# Mutating a minibinder against fungal thioredoxin

The target is a fungal thioredoxin, a small protein that reduces disulfide bonds in other proteins. The site lies mostly in loops, around the active-site Trp-Cys-Gly-Pro-Cys motif and the segments beside it.

Target sequence: MTVTAVTSAKQFHDILSSGKVAVFDFWATWCGPCRVISPIFEQLSEQVAGVEFYKIDVDEQTEISQEVGIRAMPTFLAFQNGAKLGEVVGANPAALESLIKAHA

Starting minibinder, 91 residues: GRIIVIAGLEKGMAIVQFESKNNAMMMRLPVYTKEELREEFLEAIKIAKEYMPGFIEEKAKKVLKEVLEKFNEDEELKLEMDEEFEDDENQ

The predicted pose of the binder on its target:
């Protein structure tokens, strides 16, 4: 297992304060583009070390998605020490790979 | 590129999807009325323009006009329209 589901706001904030680089896949069950890119995110999680990989269901975690300002799905956010390192908005595999590798 | 709109007022929601060769995004719009749909769709166009190079705002606004004409507060609608983007479409 290399992509971990975030199921509470506390868990999310604990990850942000951990000092590790974390990338979060914000997705929803009704989002077709999310389902298309999810296997690519999973594949990257198995190939790239130095980054922790998470997924967040925006309908199950409305507090988190409101806090970070999710406007479009999928959105991928990279964080370290509470600071946003970058983002990819939409199912863009090349941009996602670049974001992850830039911070690994 | 392409625009797919699923509009309805069940739980105050309409869904719009924008697609191009290298990107696709979907937005849930919190709307209950036709006027809210107009406002939220225009904001969705702004977001797509920011993240999808070559996004053609005028074509998206024409799709919005069609959506508003067909919008029934008590029914779901699904429209699919092609939209021309200048991102990776050889323009």
């Amino acid at each position: 297992m290399t992509v971990t589901a975030v199921t509470s706001a506390k868990q999310f904030h604990d990850i942000l304060s951990s000092g590790k680089v974390a990338v979060f896949d914000f997705w929803a069950t009704w989002c077709g583009p999310c389902r298309v890119i999810s296997p690519i995110f999973e594949q990257l999680s198995e190939q790239v070390a130095g980054v922790e990989f998470y997924k967040i269901d925006v309908d199950e975690q409305t507090e988190i998605s409101q806090e970070v300002g999710i406007r479009a799905m999928p959105t991928f956010l990279a964080f370290q020490n509470g600071a946003k390192l970058g983002e990819v908005v939409g199912a863009n595999p090349a941009a996602l790979e670049s974001l992850i590798k830039a911070h690994a | 590129g392409r625009i797919i709109v699923i509009a309805g007022l069940e739980k105050g929601m309409a869904i719009v999807q924008f697609e191009s060769k290298n990107n696709a995004m979907m937005m849930r719009l919190p709307v209950y009325t036709k006027e809210e749909l107009r406002e939220e769709f225009l904001e969705a166009i702004k977001i797509a323009k920011e993240y999808m190079p070559g996004f053609i705002e005028e074509k998206a606004k024409k799709v919005l006009k069609e959506v508003l004409e067909k919008f029934n507060e008590d029914e779901e609608l699904k429209l699919e329209m092609d939209e021309e983007f200048e991102d990776d479409e050889n323009q």

At the start, the binder's third strand lies along this site, its Ala24 and Met26 making main-chain hydrogen bonds with target Ala91 and Met73. The binder's first helix reaches target Arg71, Glu87 and Val89.

Every structure here, and every gain, loss or tie, is computed rather than measured. Each design is built on and compared with the best one so far, called the template.

## 1. Met26→Ala

The Met26→Ala variant shows a predicted gain in affinity. On the binder's third strand, alanine touches target Trp30 and Cys31 and keeps the main-chain bond to Met73, just as methionine does. The likely reading is that a methyl group is enough here and a long side chain is harder to accommodate. Meanwhile, target Arg71 trades its salt bridge with binder Glu43 for one with Glu50 and gains a hydrogen bond with binder Tyr51. This design becomes the template.

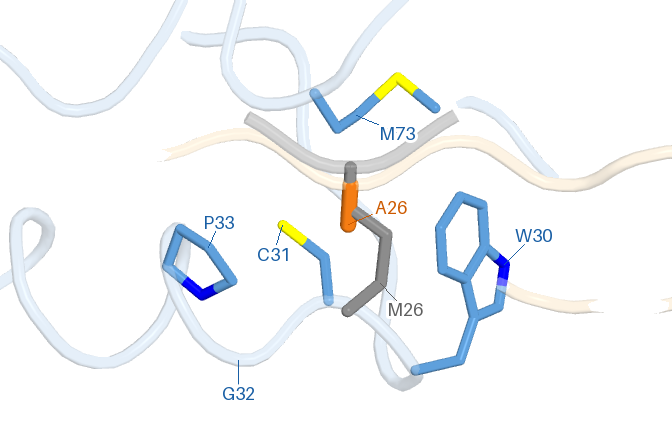
Met26→Ala, with the old side chain in gray, the new one in orange, and target Trp30, Cys31, Gly32, Pro33 and Met73 in blue. Throughout, dashed lines are the polar contacts of just the one model drawn; the text follows the consensus of the predictions, so the two can differ.

## 2. Gln17→Phe + Met25→Tyr + Arg28→Lys + Ile47→Glu

Here we model Gln17→Phe + Met25→Tyr + Arg28→Lys + Ile47→Glu, and the set appears to impair binding. Binder Phe17 still meets target Pro33, Lys28 preserves the contacts with target Trp30 and Asp59, and Glu47 adds a salt bridge to target Arg71. However, Arg71 lets go of binder Glu50 and Tyr51, and Tyr25 retains target Ala72 while losing Val89 and Gly90. Poorer packing along the strand may outweigh the new charge pair, though no mutation can be blamed individually.

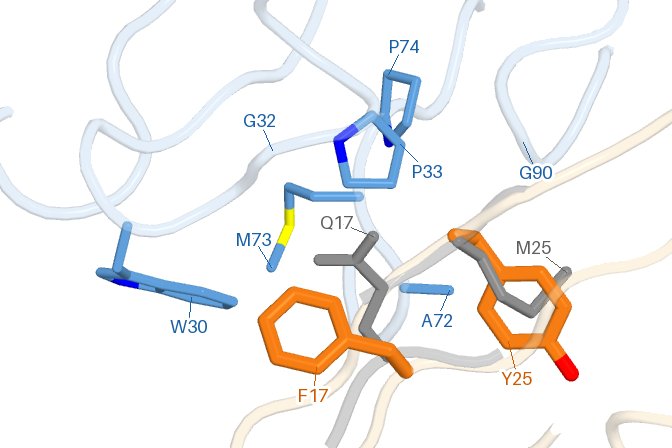
Met25→Tyr and Gln17→Phe, with target residues including Pro33, Ala72 and Gly90.

## 3. Asn23→His + Ala26→Ile + Arg28→Val + Tyr51→Phe

With Asn23→His + Ala26→Ile + Arg28→Val + Tyr51→Phe, the binder is predicted to be much looser than the template. In the loop before the third strand, His23 bonds to target Asn92 in place of the Val89 and Ala91 backbone. Binder Val28 cannot pair with target Asp59, Phe51 lacks the hydroxyl that bonds to target Arg71, and the bulkier Ile26 adds contact with target Met73. Losing so much polar anchoring together plausibly explains the drop.

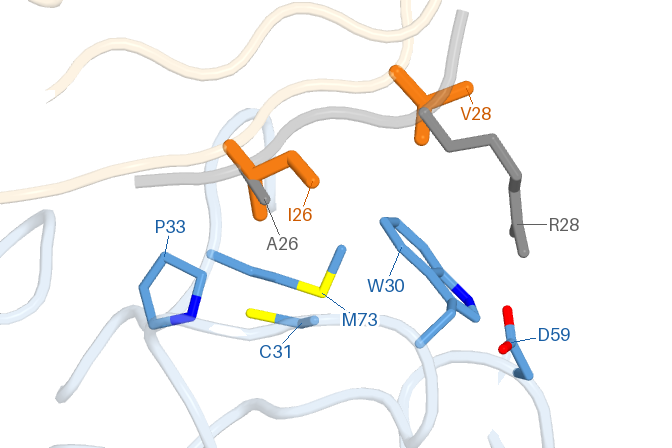
Ala26→Ile and Arg28→Val beside target Trp30, Cys31, Pro33, Asp59 and Met73.

## 4. Glu50→Asp

For the Glu50→Asp variant, computed binding is on par with the template. Aspartate, a methylene shorter, fails to hold the salt bridge from the binder's first helix to target Arg71, and binder Tyr51 loses its hydrogen bond there too. These interactions seem to contribute little net energy. The template keeps Glu50.

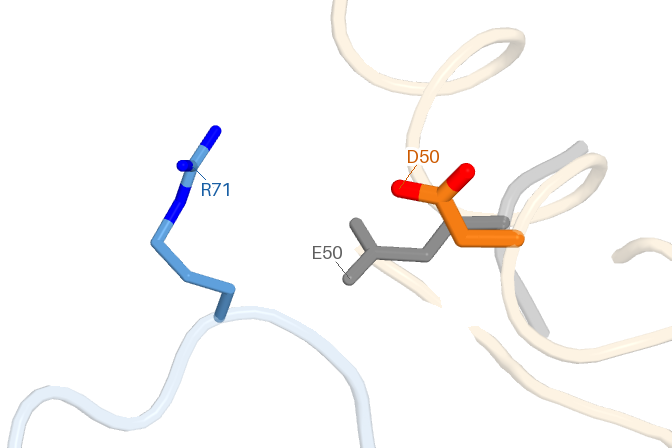
Glu50→Asp and target Arg71.

## 5. Ala26→Glu

Following Ala26→Glu, the target is expected to be bound less well than by the template. Glutamate keeps alanine's contacts, reaches target Pro33 and accepts a hydrogen bond from the backbone of target Gly32. The contacts alone would suggest an improvement, but drawing a large, charged side chain out of water into this spot probably costs more than they repay.

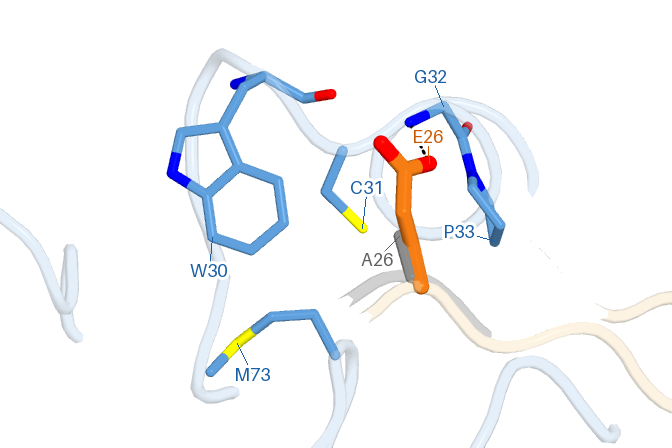
Ala26→Glu next to target Trp30 through Pro33, and Met73.

## 6. Asn23→Trp

As a result of Asn23→Trp, predicted affinity decreases. The binder's asparagine bonds to the backbone of target Val89 and Ala91 while resting against Gly90 and Asn92. Tryptophan keeps only the Val89 bond and the Asn92 contact, and binder Met25 comes away from target Ala72 and Val89. The indole apparently cannot stand in for the compact amide, and it disturbs the neighboring strand.

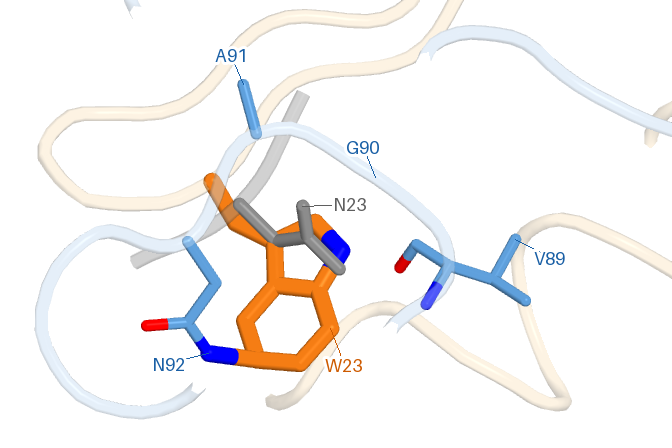
Asn23→Trp alongside target Val89, Gly90, Ala91 and Asn92.

## 7. Glu10→Lys + Asn22→Lys + Met27→Asp + Arg28→Leu

The variant Glu10→Lys + Asn22→Lys + Met27→Asp + Arg28→Leu shows a large predicted loss in affinity. It cannot be placed reliably on the target, so only the old contacts guide us. In the template, binder Met27 covers target Ala72 and Arg28 engages target Trp30 and Asp59, while the loop residues Glu10 and Asn22 have little or no contact. That makes the strand mutations the likelier culprits, although neither is isolated.

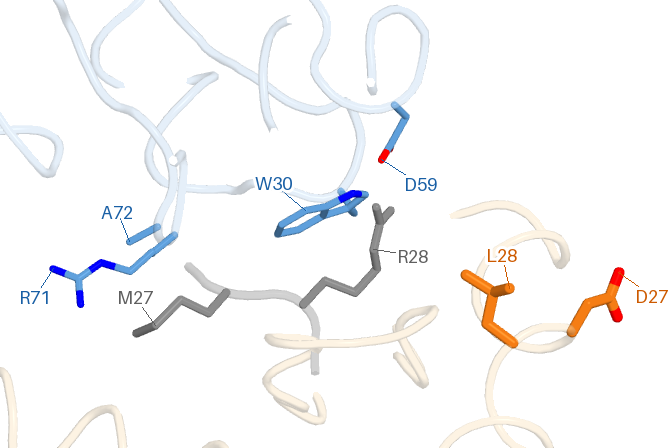
Met27→Asp and Arg28→Leu, laid onto the template's pose, with target Trp30, Asp59, Arg71 and Ala72.

## 8. Glu50→Tyr

Modeling Glu50→Tyr suggests that it leaves binding essentially unaffected. The tyrosine finds no lasting partner, and target Arg71 again loses both the salt bridge and its hydrogen bond with binder Tyr51. With a short acid and a large aromatic both tolerated, this helix position looks permissive. The template is unchanged.

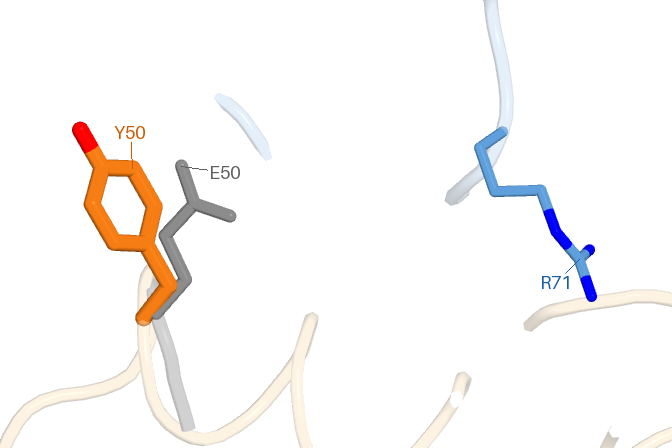
Glu50→Tyr with target Arg71.

## 9. Asn23→Leu

With Asn23→Leu, the modeled binder is likely looser than the template. Leucine is close to asparagine in size and lies against target Gly90, Ala91 and Asn92, but its side chain cannot hydrogen-bond to the target backbone. Binder Met25 also loses target Val89, while Ala26 picks up target Pro33. I infer that position 23 needs the amide's chemistry as well as its shape.

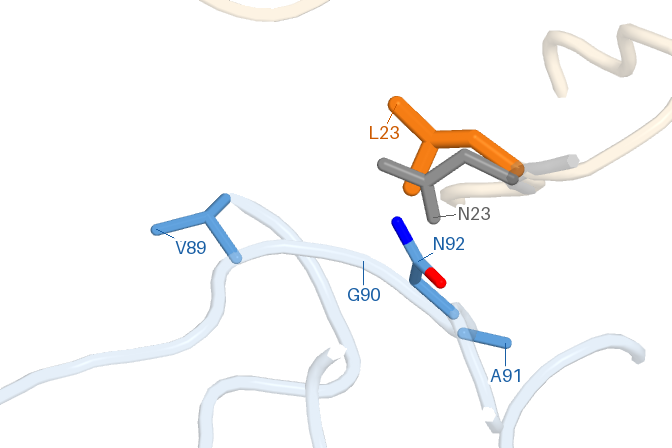
Asn23→Leu beside the target segment from Val89 to Asn92.

## 10. Ala24→Phe

When Ala24→Phe is assessed, its predicted binding is weaker than the template's. This third-strand residue keeps its contact with target Pro33 and its main-chain bond to Ala91, and adds packing against target Val36 and Ala91. Nearby, binder Ala26 gains target Pro33 but loses Trp30. The ring may be nudging the strand out of its preferred seat.

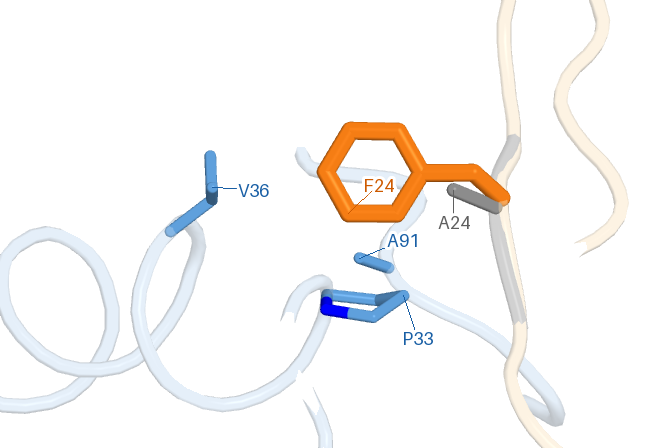
Ala24→Phe among target Pro33, Val36 and Ala91.

## 11. Phe71→Val

Following Phe71→Val, the target is predicted to be bound better than by the template. This binder loop position makes no persistent contact with the target as either residue, so the interface does not explain the gain. An effect on the binder's own fold is possible. Val71 joins Ala26 in the template.

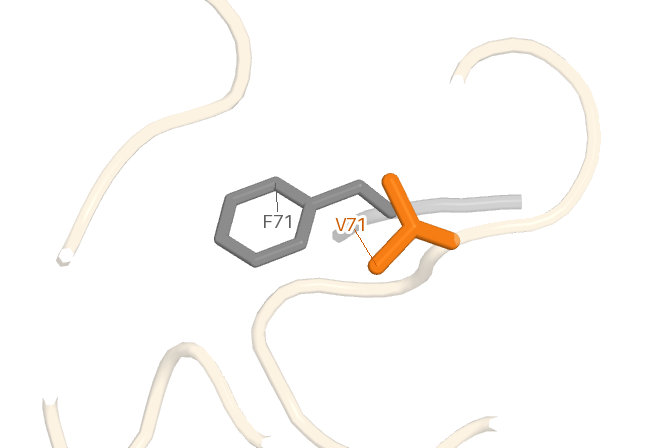
Phe71→Val in the binder, with no target residue near enough to draw.

## 12. Asn22→Lys

After Asn22→Lys, computed affinity holds. Both asparagine and lysine only graze target Ala91, Asn92 and Pro93 from this binder loop. Unlike its neighbor Asn23, the position seems peripheral enough to take extra length and charge. The template stays as it is.

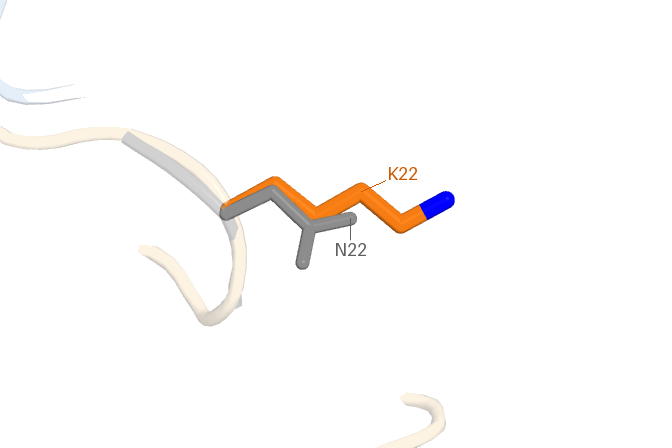
Asn22→Lys, with no target residue within drawing distance.

## 13. Asn23→Leu + Ala24→Asp + Ala26→Val + Arg28→Ala

The variant Asn23→Leu + Ala24→Asp + Ala26→Val + Arg28→Ala gives a steep loss in predicted affinity. The strand's main-chain bonds survive, binder Val26 adds target Pro33, and Ala28 still touches target Trp30. Binder Leu23, however, forfeits the bonds to target Val89 and Ala91 and touches only Gly90, and Asp24 sets a charge against the nonpolar ring of target Pro33. Leu23 is already unfavorable alone in design 9, and the deeper fall suggests that the others add to the damage.

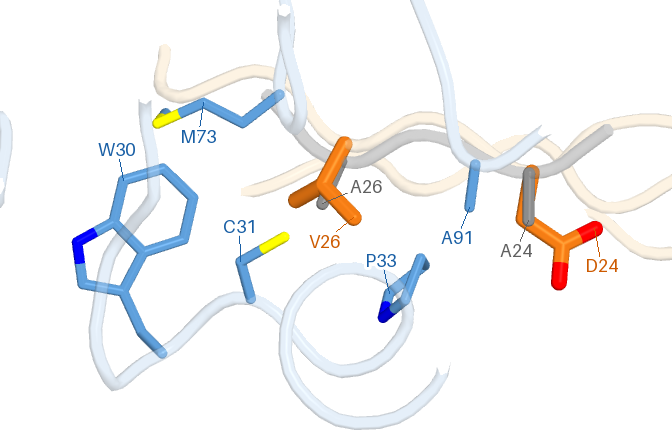
Ala26→Val and Ala24→Asp with target Trp30, Cys31, Pro33, Met73 and Ala91.

## 14. Phe55→Leu

In the model, Phe55→Leu appears to make no real difference to binding. Neither side chain at this binder loop position holds a contact with the target, and one hydrophobic residue replaces another, which fits a neutral result. The template retains Phe55.

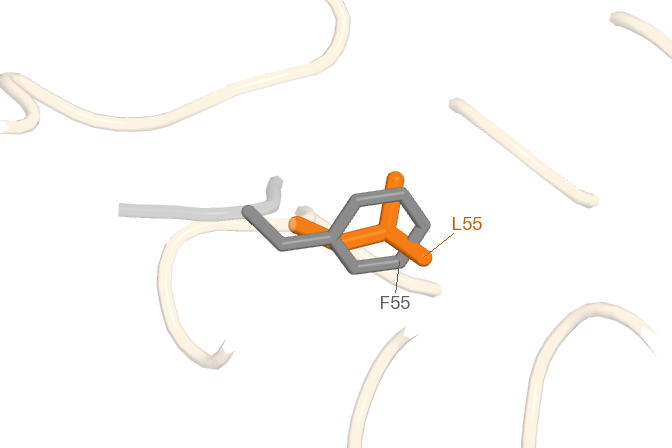
Phe55→Leu, too far from the target for any of its residues to be drawn.

## 15. Ala26→Met

With Ala26→Met, the binder is expected to be looser than the template. Methionine makes the same contacts as alanine with target Trp30, Cys31 and Met73, while binder Met25 loses target Gly90. This reversal of design 1, now alongside binder Val71, supports the idea that bulk at position 26 hinders the strand's fit.

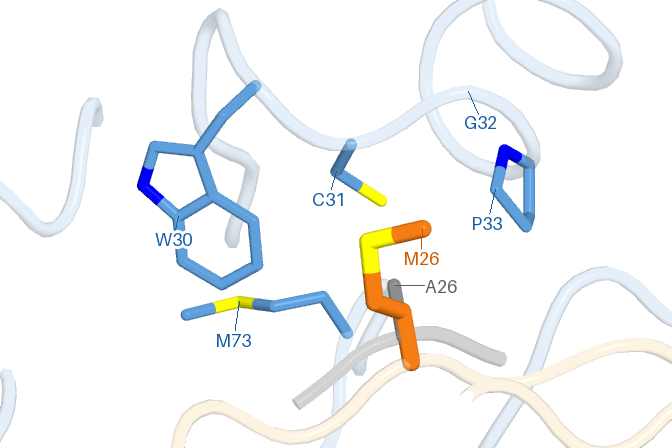
Ala26→Met near target Trp30, Cys31, Gly32, Pro33 and Met73.

## 16. Gln17→Asn + Met27→Ala + Ile47→Val + Glu50→His

For Gln17→Asn + Met27→Ala + Ile47→Val + Glu50→His, computed binding is far weaker than the template's. No trustworthy arrangement of the complex emerges, so the new contacts are unknown. In the template, binder Gln17, Met27 and Ile47 rest on target Pro33, Ala72 and Arg71 respectively, and shortening them together probably removes support across the site. Losing binder Glu50's salt bridge seems a lesser concern given designs 4 and 8, though histidine is not tested alone.

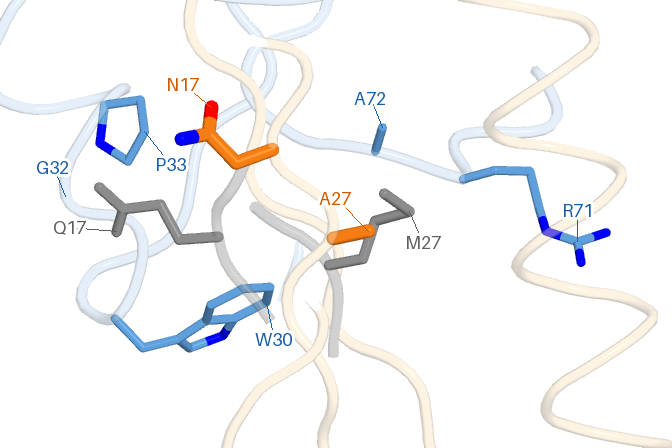
Met27→Ala and Gln17→Asn, with target residues including Pro33, Arg71 and Ala72.

## 17. Ala24→Phe

Following Ala24→Phe, this time on the template carrying Val71, the target is again predicted to be bound less well. As before, the ring adds target Val36 and Ala91 to its packing partners, and binder Ala26 gains target Pro33. Here Ala26 does not lose target Trp30, so that loss cannot account for both results. Crowding at position 24 itself is the more consistent inference.

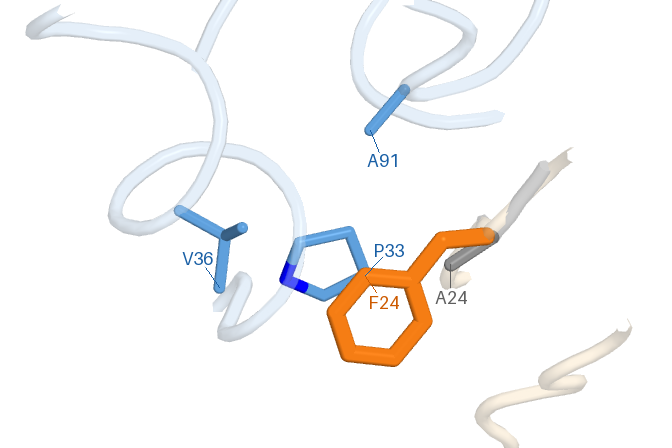
Ala24→Phe with target Pro33, Val36 and Ala91 around it.

## 18. Asn23→Asp

As a result of Asn23→Asp, predicted affinity falls sharply, and the binder's position on the target becomes uncertain. Aspartate has almost the shape of asparagine, but swaps the hydrogen-donating NH₂ for a charged oxygen. If the amide donates to the backbone carbonyls of target Val89 and Ala91, as seems likely, a carboxylate would both lose those bonds and repel its former partners.

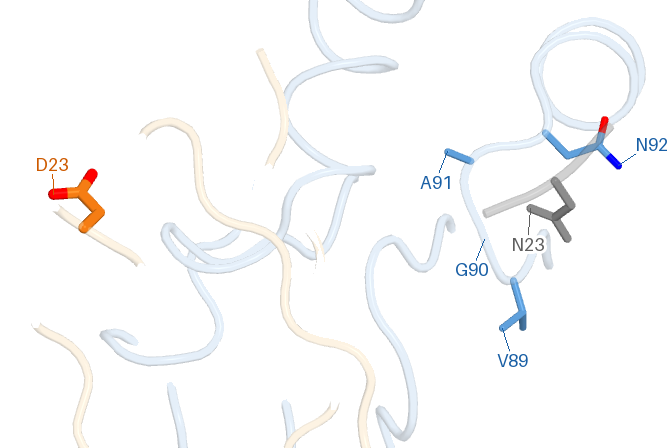
Asn23→Asp, superimposed on the template's pose, with target Val89 through Asn92.

## 19. Asn22→Lys + Met25→Leu + Phe55→Leu + Glu83→Val

The variant Asn22→Lys + Met25→Leu + Phe55→Leu + Glu83→Val shows a predicted gain in affinity. Binder Leu25 keeps target Ala72 but gives up Val89 and Gly90, and Ala26 exchanges target Trp30 for Pro33. Binder Lys22 only skims the target, while Leu55 and, on the fourth strand, Val83 make no stable contact with it.

The mutations at 22 and 55 are each neutral alone, which points toward Leu25, Val83 or a combined effect. The contacts do not settle which. All four are carried forward.

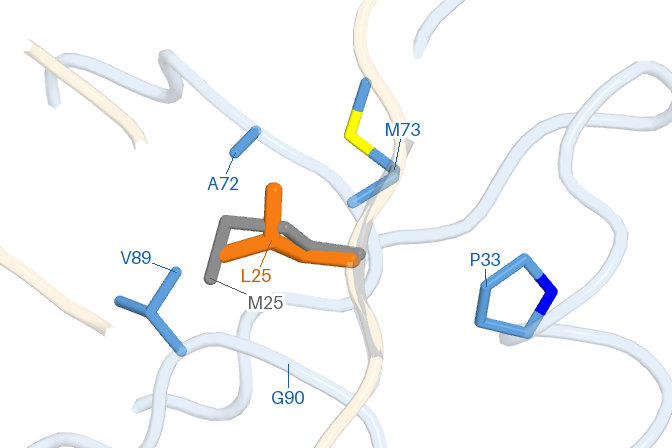
Met25→Leu with target Pro33, Ala72, Met73, Val89 and Gly90.

## The resulting design

Design 19 is the best overall, and is predicted to bind far better than the start. It carries Asn22→Lys + Met25→Leu + Met26→Ala + Phe55→Leu + Phe71→Val + Glu83→Val.

Final sequence: GRIIVIAGLEKGMAIVQFESKKNALAMRLPVYTKEELREEFLEAIKIAKEYMPGLIEEKAKKVLKEVLEKVNEDEELKLEMDVEFEDDENQ

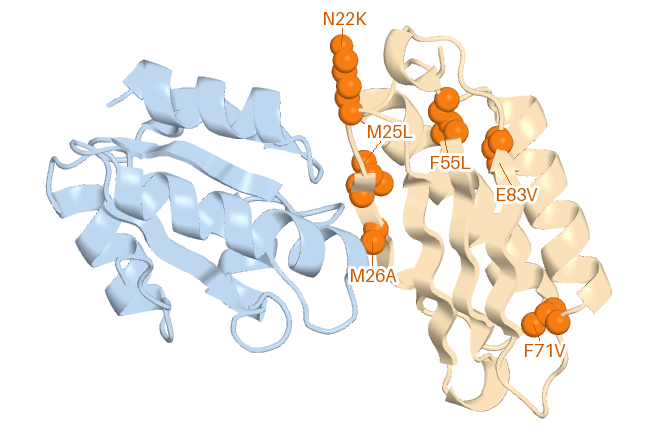
The whole final complex, with the target in pale blue, the binder in pale orange and the side chains that differ from the start as orange spheres.

## What this target wants from a binder

The predictions favor a strand lying close against the active site, with binder positions 24 and 26 bonded through the main chain to target Ala91 and Met73. Alanine does best at both among the residues tried. Phenylalanine at 24 and methionine or glutamate at 26 are disfavored, even where they add contacts.

Just before the strand, the models want asparagine at 23, which in the final design bonds to the backbone of target Val89, Ala91 and Asn92. Bulky or nonpolar replacements are best avoided, and aspartate most of all.

Around this core, binder Leu25 and Met27 supply hydrophobic contact with target Ala72, and Ile15 and Gln17 rest on target Trp30 and Pro33. Binder Arg28 offers a long, positive side chain to target Trp30 and Asp59. Binder Ile47 and Tyr51 lie against target Arg71, with the tyrosine also reaching target Val89. Designs that shorten several of these or change their chemistry fare poorly, so keeping their character is prudent, though that evidence comes only from combined mutations.

Binder positions 22, 50 and 55 tolerate the single substitutions tried, even when a salt bridge is lost, and valine is favored over phenylalanine at binder position 71, away from the interface. Overall, the predictions reward a close-fitting strand and well-matched hydrogen bonds to the target backbone more than added side-chain contact.